Interviewer: What is the target, and where does the binder sit on it?

Designer: The target is a bacterial guanine deaminase. The binder, a nanobody, is modelled against a strand and its neighbouring helices and loops. All the structures and binding effects here are computed rather than measured, so they may be mistaken.

Interviewer: The target sequence is: MSNTFMQQAIEMAVANVRRGGGPFAALVVKDGIVIASGANQVTRSNDPTAHAEIVAIREACRVLGDFQLPGCEIYTTCEPCPMCLGAIYWARPAAVYYAATHQAAALAGFDDSFIYHEIQHPPDRRAIPMIRTGEESAVLPFEEWSRKPDRRRY

The starting nanobody, numbered sequentially along its chain, is: EVQLVESGGGVVQPGRSLRLSCAASGFTISDYNMHWVRQAPGKGLEWIGNILTNGVYFYNPSLKSLVTISRDDSTNTLYLQMNSLRAEDTAIYYCARVSGSDVGKRFKKKGQASWGKGTLVTVSS

Predicted structure:
Amino acid sequence: MSNTFMQQAIEMAVANVRRGGGPFAALVVKDGIVIASGANQVTRSNDPTAHAEIVAIREACRVLGDFQLPGCEIYTTCEPCPMCLGAIYWARPAAVYYAATHQAAALAGFDDSFIYHEIQHPPDRRAIPMIRTGEESAVLPFEEWSRKPDRRRY
Amino acid sequence: EVQLVESGGGVVQPGRSLRLSCAASGFTISDYNMHWVRQAPGKGLEWIGNILTNGVYFYNPSLKSLVTISRDDSTNTLYLQMNSLRAEDTAIYYCARVSGSDVGKRFKKKGQASWGKGTLVTVSS
């Protein structure tokens, strides 16, 4: 009896709860082979960015020797939050499969609706103060980038 | 230099168990995804399973109940335990350190990654 990639990810997420992590796991698959996996490590690692998708993407890139995931599929047990969605778009996988919805996560105490609300506000209206400063020289890093002939675009 | 040496093959009777070893040198085995692959006479390469750097393992669904992969970091060795062996399990067994693009259903040649020379398992009465 074979397990699907999603079933394997769900089993990993359940096991992760038993080990003190959040109820989330993700797999990166290339050519039918799981090449990386991640489970929620936020509280175990004291790392607010250590969501399952982030952990899995970082490991997959390390294994592939690439800063993106061309031709890869991501299987994640829950619909990505805004942070993970952004990470996924920068990783550029071929597809993402998810099982649980935002609503299920919210009922379990993982509600990301506040982030969707905040994205709609301009920086000066957000709950976390976002203050622009240093604008006279802000373009200098981009100018240096543009002058670099061996730059790797992404 | 990267080397992988498989051992533990031989002739075994159907229904018996066998454990294969893969001794790695030139790199730390736990830093890479490691794979077991086999090739039966007259057949293409068949992926058996892998172990990821974080110790999680995945198997070819058709073999999942018959095989177990493990890794001993202190001896830099990968293992394949095979149970309830059948005549169809007769094959040359390889361990491999391969890129994700060359693993699974896209095995092209043994020389695309770091592969061992293989160990022959013959399941025969």

With that design as the reference, does F58Q+V103F+G104I gain or lose affinity?

Designer: It is predicted to lose a great deal. In the reference, F58 in the binder's CDR2 loop rests against target Q8, L27 and V34. In CDR3, V103 meets target I33, and G104 grazes target D31 and I33. The variant cannot be placed reliably. Losing an aromatic ring or crowding CDR3 could hurt, but these effects cannot be separated.

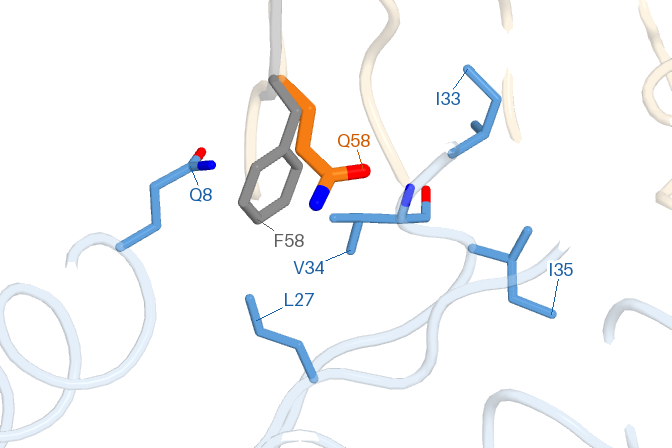
F58Q is laid onto the reference pose near target Q8, L27 and V34, with the old side chain gray, the new one orange and target residues blue. The close-ups each come from a single predicted structure, whose polar contacts are dashed; only those that persist from model to model count as bonds in the text.

Interviewer: Does L52Y improve complementarity at the interface?

Designer: No, predicted binding worsens sharply. L52 in CDR2 lies along the target strand at V34, I35 and A36. The tyrosine variant has no dependable pose, so I can only infer that its longer, rigid ring fits poorly where leucine sits.

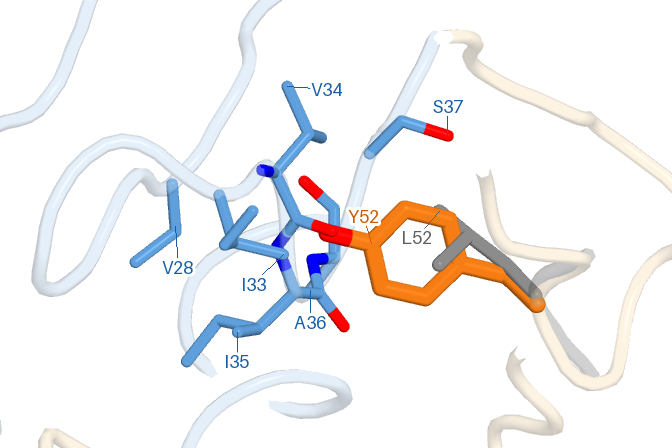
L52Y is laid onto the reference pose beside target V34, I35 and A36.

Interviewer: Would L52R+T53Y+N54S bind less well than the reference?

Designer: Yes, far less well, according to the prediction. Beside the binder's L52, T53 hydrogen-bonds to target E59 and N54 to target S37. The replacements put a charge on a nonpolar contact and alter both hydrogen-bonding groups. The resulting arrangement is uncertain, and no single replacement can take the blame.

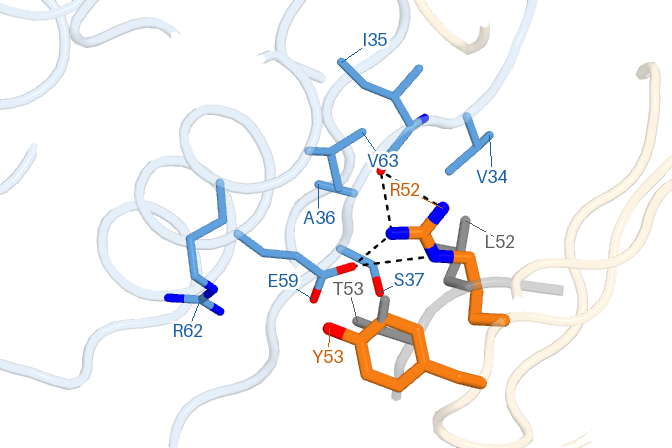
L52R and T53Y are shown with target V34, I35, A36 and E59.

Interviewer: What happens to affinity with N54I alone?

Designer: It is expected to fall. Isoleucine cannot make the side-chain hydrogen bond that asparagine offers target S37. That is a plausible cause, although the variant's own contacts are unresolved.

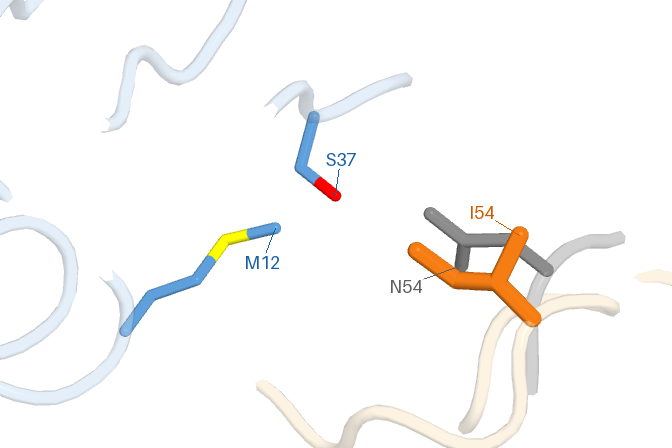
N54I is shown near target M12 and S37.

Interviewer: Does T53Q make a better fit?

Designer: No, modelled binding worsens. Threonine hydrogen-bonds to E59 on a target helix. Glutamine is also polar, but it is longer and more flexible, so it may present its hydrogen-bonding group less well. There is no trustworthy pose to check that against.

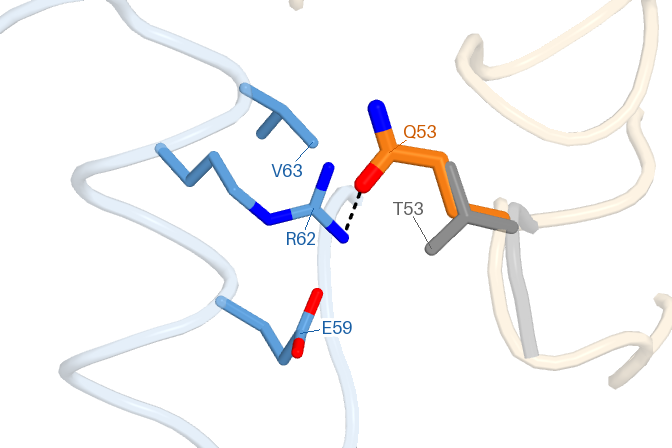
T53Q is shown with target E59, R62 and V63.

Interviewer: Would R106I weaken binding?

Designer: No, it is predicted to bind better, and it becomes the reference. The CDR3 arginine lies against target D31, whereas isoleucine only brushes target I33. Binder F107 now settles onto that same I33, while framework P61 loses contact with target S2. The benefit may come from how the loop sits, since isoleucine itself touches so little.

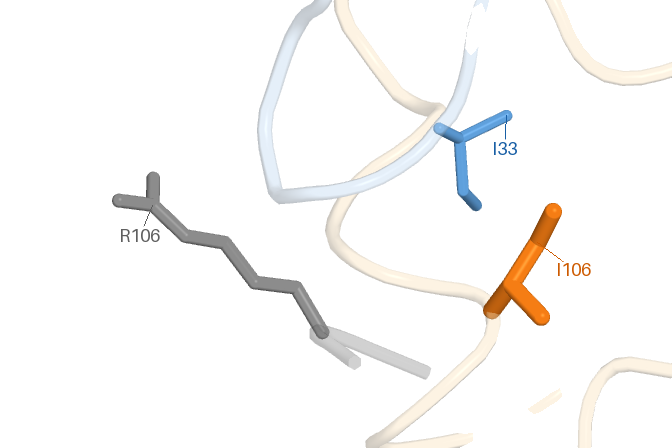
R106I is shown near target I33, with the old binder laid onto the new pose.

Interviewer: With R106I carried forward, does L52Y gain or lose affinity?

Designer: It again loses heavily in the prediction. Leucine still covers target V34, I35 and A36 in the reference, and tyrosine again leaves the placement uncertain. The CDR3 change does not appear to make a ring more acceptable here.

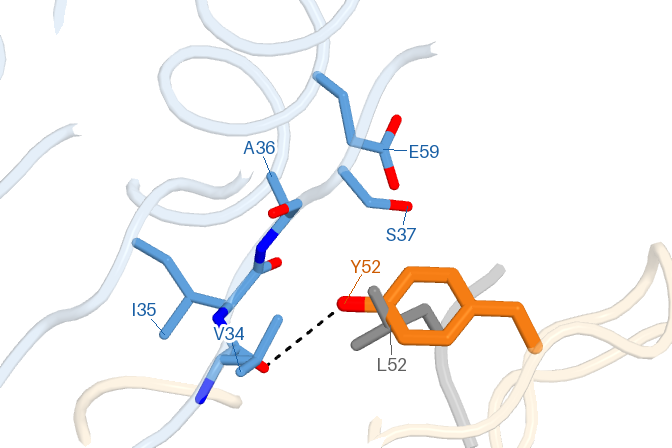
L52Y is shown against target V34, I35, A36 and S37.

Interviewer: Does N50L+V103S+G104A improve the interface?

Designer: No, computed binding is much worse. In the reference, binder N50 hydrogen-bonds to the backbone of target V34, binder V103 sits against target K30, I33 and I35, and the backbone of binder G104 bonds to target D31. Leucine lacks the amide, serine offers less nonpolar surface, and alanine restricts the backbone. Any of these could matter, and the variant has no reliable pose.

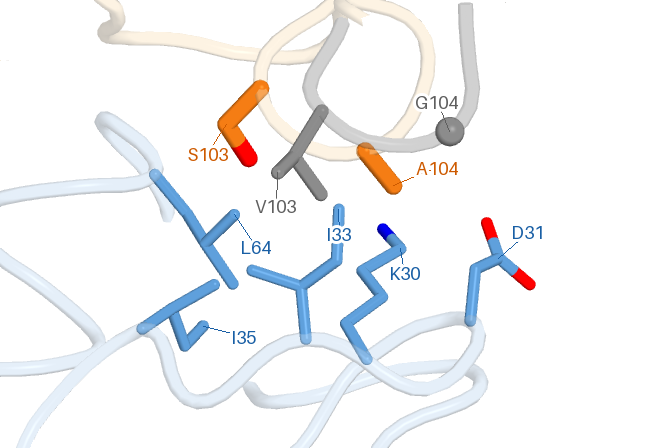
V103S and G104A are shown with target K30, D31, I33 and I35.

Interviewer: Would I106V bind less well?

Designer: No, it is expected to bind about as well. Both side chains only skim target I33, so trimming one carbon probably removes little useful surface. The reference keeps isoleucine.

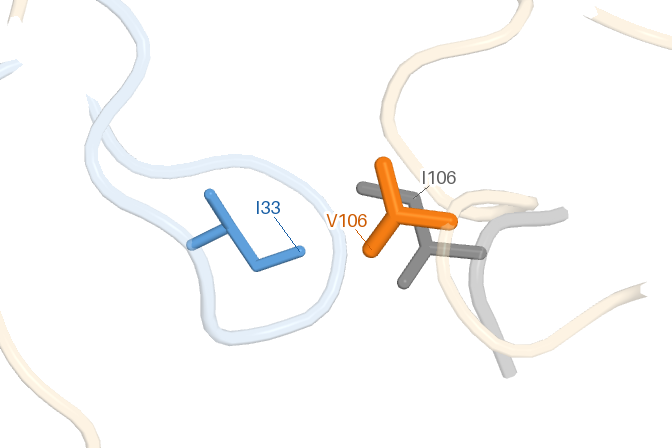
I106V is shown beside target I33.

Interviewer: Does F58I raise or lower affinity?

Designer: It lowers predicted affinity greatly. Isoleucine still reaches target L27 and V34, but trades target Q8 for F5, and binder L52 loses its contact with target V34. Being hydrophobic is apparently not enough at this position. The broad, flat ring probably covers the patch better than a branched side chain does.

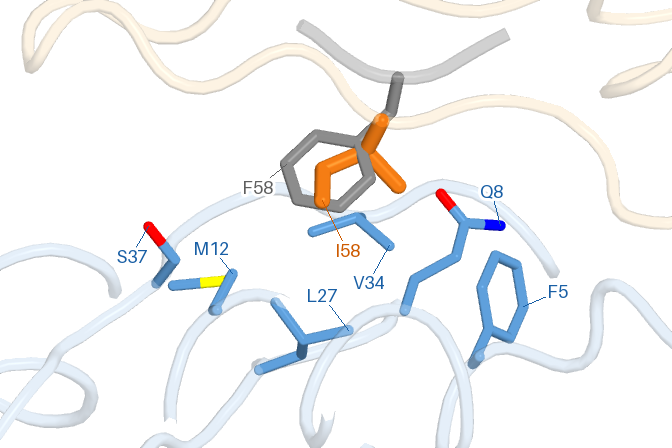
F58I is shown among target F5, Q8, L27 and V34.

Interviewer: Does L52W improve complementarity?

Designer: No, modelled binding deteriorates badly. Leucine's fit along target V34, I35 and A36 gives way to an unresolved interface. Together with tyrosine, this suggests that the space over the strand is too tight for a large aromatic group.

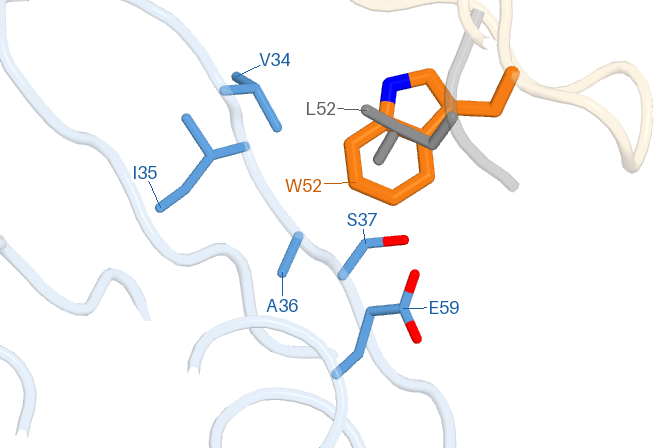
L52W is shown with target V34, I35, A36 and S37.

Interviewer: Would L52T+S99Q+G100D bind more weakly than the reference?

Designer: Yes, it is predicted to be weaker. Threonine gives up leucine's strand packing and only grazes target S37, while binder position 99 stays marginal against target V63. In CDR3, G100 has a backbone-to-backbone hydrogen bond with that valine; aspartate instead leans on it and forms a salt bridge with target R62.

The whole binder shifts. Its W47 and F58 gain contacts with target V34 and S37 respectively, and its Y59 gains a backbone hydrogen bond to target Q8. But binder N33, T53 and N54 lose their hydrogen bonds to target I35, E59 and S37. The new salt bridge and packing seemingly do not repay those losses.

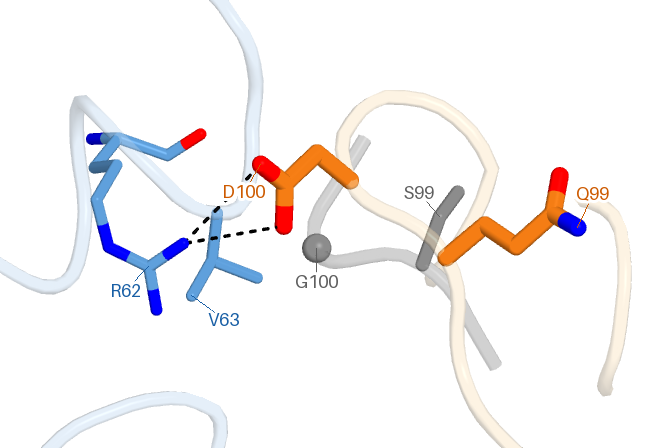
G100D and S99Q are shown near target R62 and V63, with the old binder laid onto the new pose.

Interviewer: Does N54Q gain or lose affinity?

Designer: Neither; predicted affinity is conserved. Glutamine keeps the hydrogen bond to target S37, adds one to its backbone, and rests against target S37 and E59. The extra contacts bring no clear benefit, perhaps because a longer side chain costs more to hold still. The reference retains asparagine.

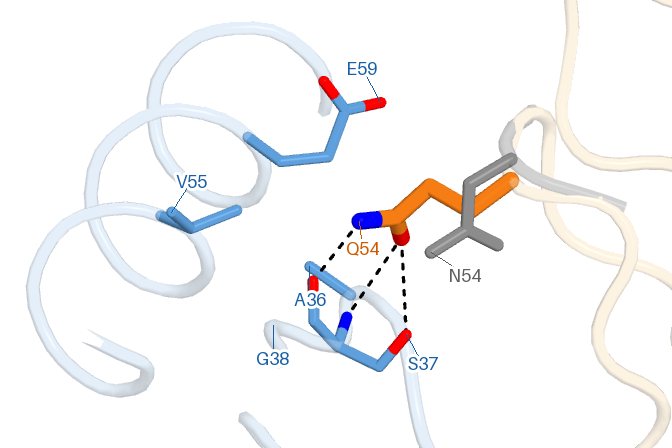
N54Q is shown with target A36, S37 and E59.

Interviewer: Does G100M improve the fit?

Designer: No, computed binding is essentially unchanged, and glycine stays. Its backbone hydrogen bond with target V63 becomes a glancing touch from methionine. Binder L52 loses target V34, and binder T53 loses its bond to target E59. Meanwhile framework W47 gains contact with target F5, G32 and V34, which may compensate.

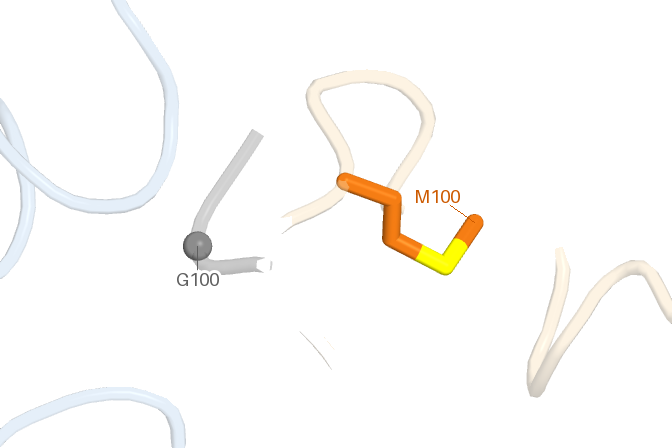
G100M is shown with the old binder laid onto the new pose and no target residue close enough to draw.

Interviewer: Would S99V+V103I+F107K bind less well?

Designer: No, about equally well in the prediction, so the reference stands. Binder position 99 still hardly reaches target V63. Isoleucine at 103 keeps target K30 and I35 but lets go of I33. Lysine at 107 lies against target I33 as phenylalanine does, presumably through its hydrocarbon stem, and binder I106 now joins it. CDR3 seems able to cover this patch in more than one way.

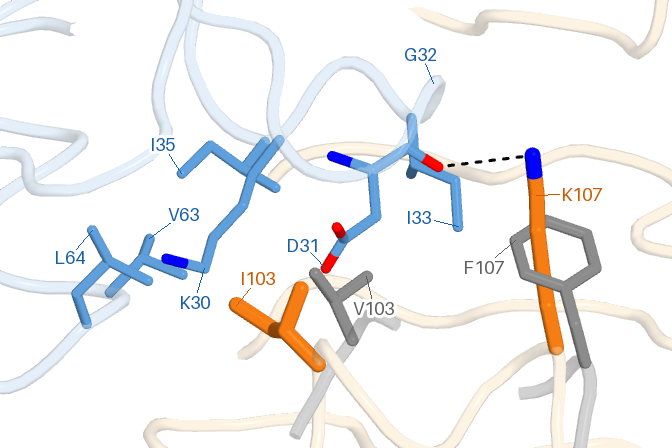
V103I and F107K are shown with target K30, I33 and I35.

Interviewer: Does V56W gain or lose affinity?

Designer: It gains predicted affinity and becomes the reference. The CDR2 valine only brushes target S37, whereas tryptophan reaches M12 and A15 on a target helix. Binder W47 also picks up target F5 and V34, and binder F58 picks up target S37. In exchange, binder L52 loses target V34 and binder T53 its bond to target E59. The likely advantage is that the large ring covers nonpolar surface beyond valine's reach.

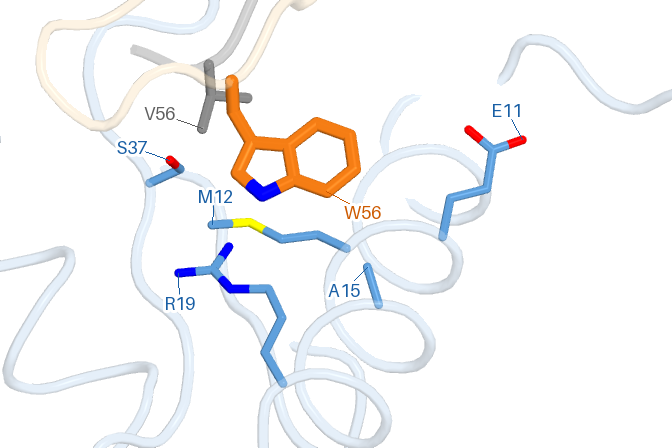
V56W is shown with target E11, M12, A15 and S37.

Interviewer: Does Y57A+S99E+F107T improve the interface?

Designer: Yes, predicted binding improves, and these replacements are kept. In CDR2, Y57 just touches target Q8, and alanine makes no lasting contact. In CDR3, glutamate at 99 grazes target V63 as serine does, while threonine at 107 gives up phenylalanine's packing against target D31 and I33. Binder K64 also loses contact with target N3. The contacts do not explain the gain, and no one replacement can be credited.

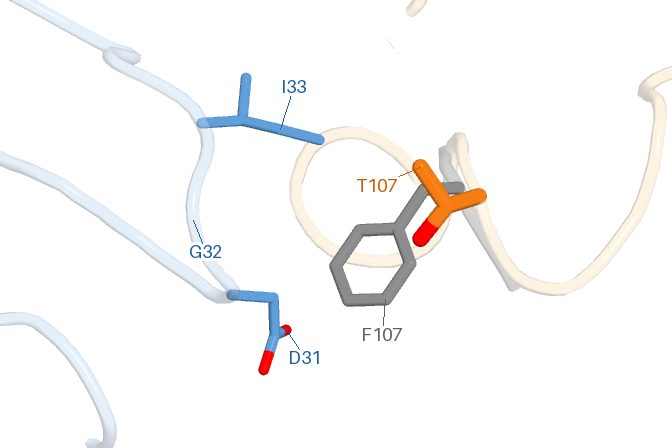
F107T is shown near target D31, G32 and I33.

Interviewer: Which design ranks best overall?

Designer: The one carrying V56W+Y57A+S99E+R106I+F107T. It is predicted to bind far better than the start, with a confidently modelled interface. Its sequence is: EVQLVESGGGVVQPGRSLRLSCAASGFTISDYNMHWVRQAPGKGLEWIGNILTNGWAFYNPSLKSLVTISRDDSTNTLYLQMNSLRAEDTAIYYCARVEGSDVGKITKKKGQASWGKGTLVTVSS

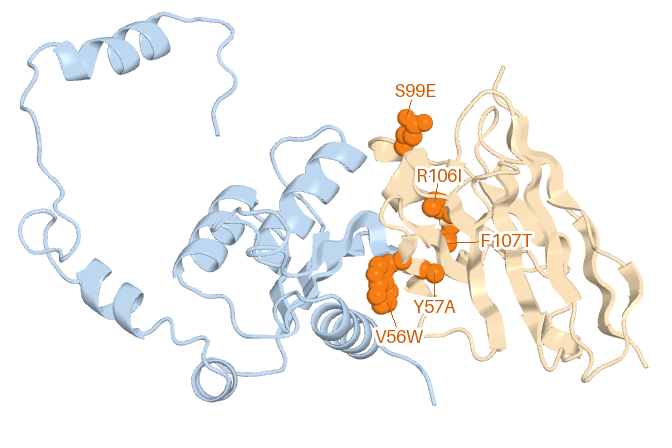
The whole final complex is shown with the target pale blue, the binder pale orange and the side chains that differ from the start as orange spheres.

Interviewer: What does this target want from a binder?

Designer: The predictions favor a close fit along the target strand, with aromatic side chains around it. Binder N33 and N50 hydrogen-bond to the backbone of target I35 and V34. Binder F58 covers target Q8, L27, V34 and S37, binder W56 covers target E11, M12 and A15, and framework W47 spans target F5 and G32 through V34. Binder Y59 and P61 add contacts near the target's amino terminus.

They also favor leucine at binder position 52 and an amide, asparagine or glutamine, at 54 facing target S37. Threonine fares better than glutamine at 53, although its bond to target E59 is absent from the final model.

CDR3 looks more forgiving. Its G100 bonds to the backbone of target V63, though methionine is tolerated. Valine or isoleucine suits 103 and 106, near target I35 and I33, and 107 needs no ring. The predictions argue against large aromatics at 52, isoleucine at 54 or 58, and gaining a salt bridge at the cost of the packing and hydrogen bonds along the strand.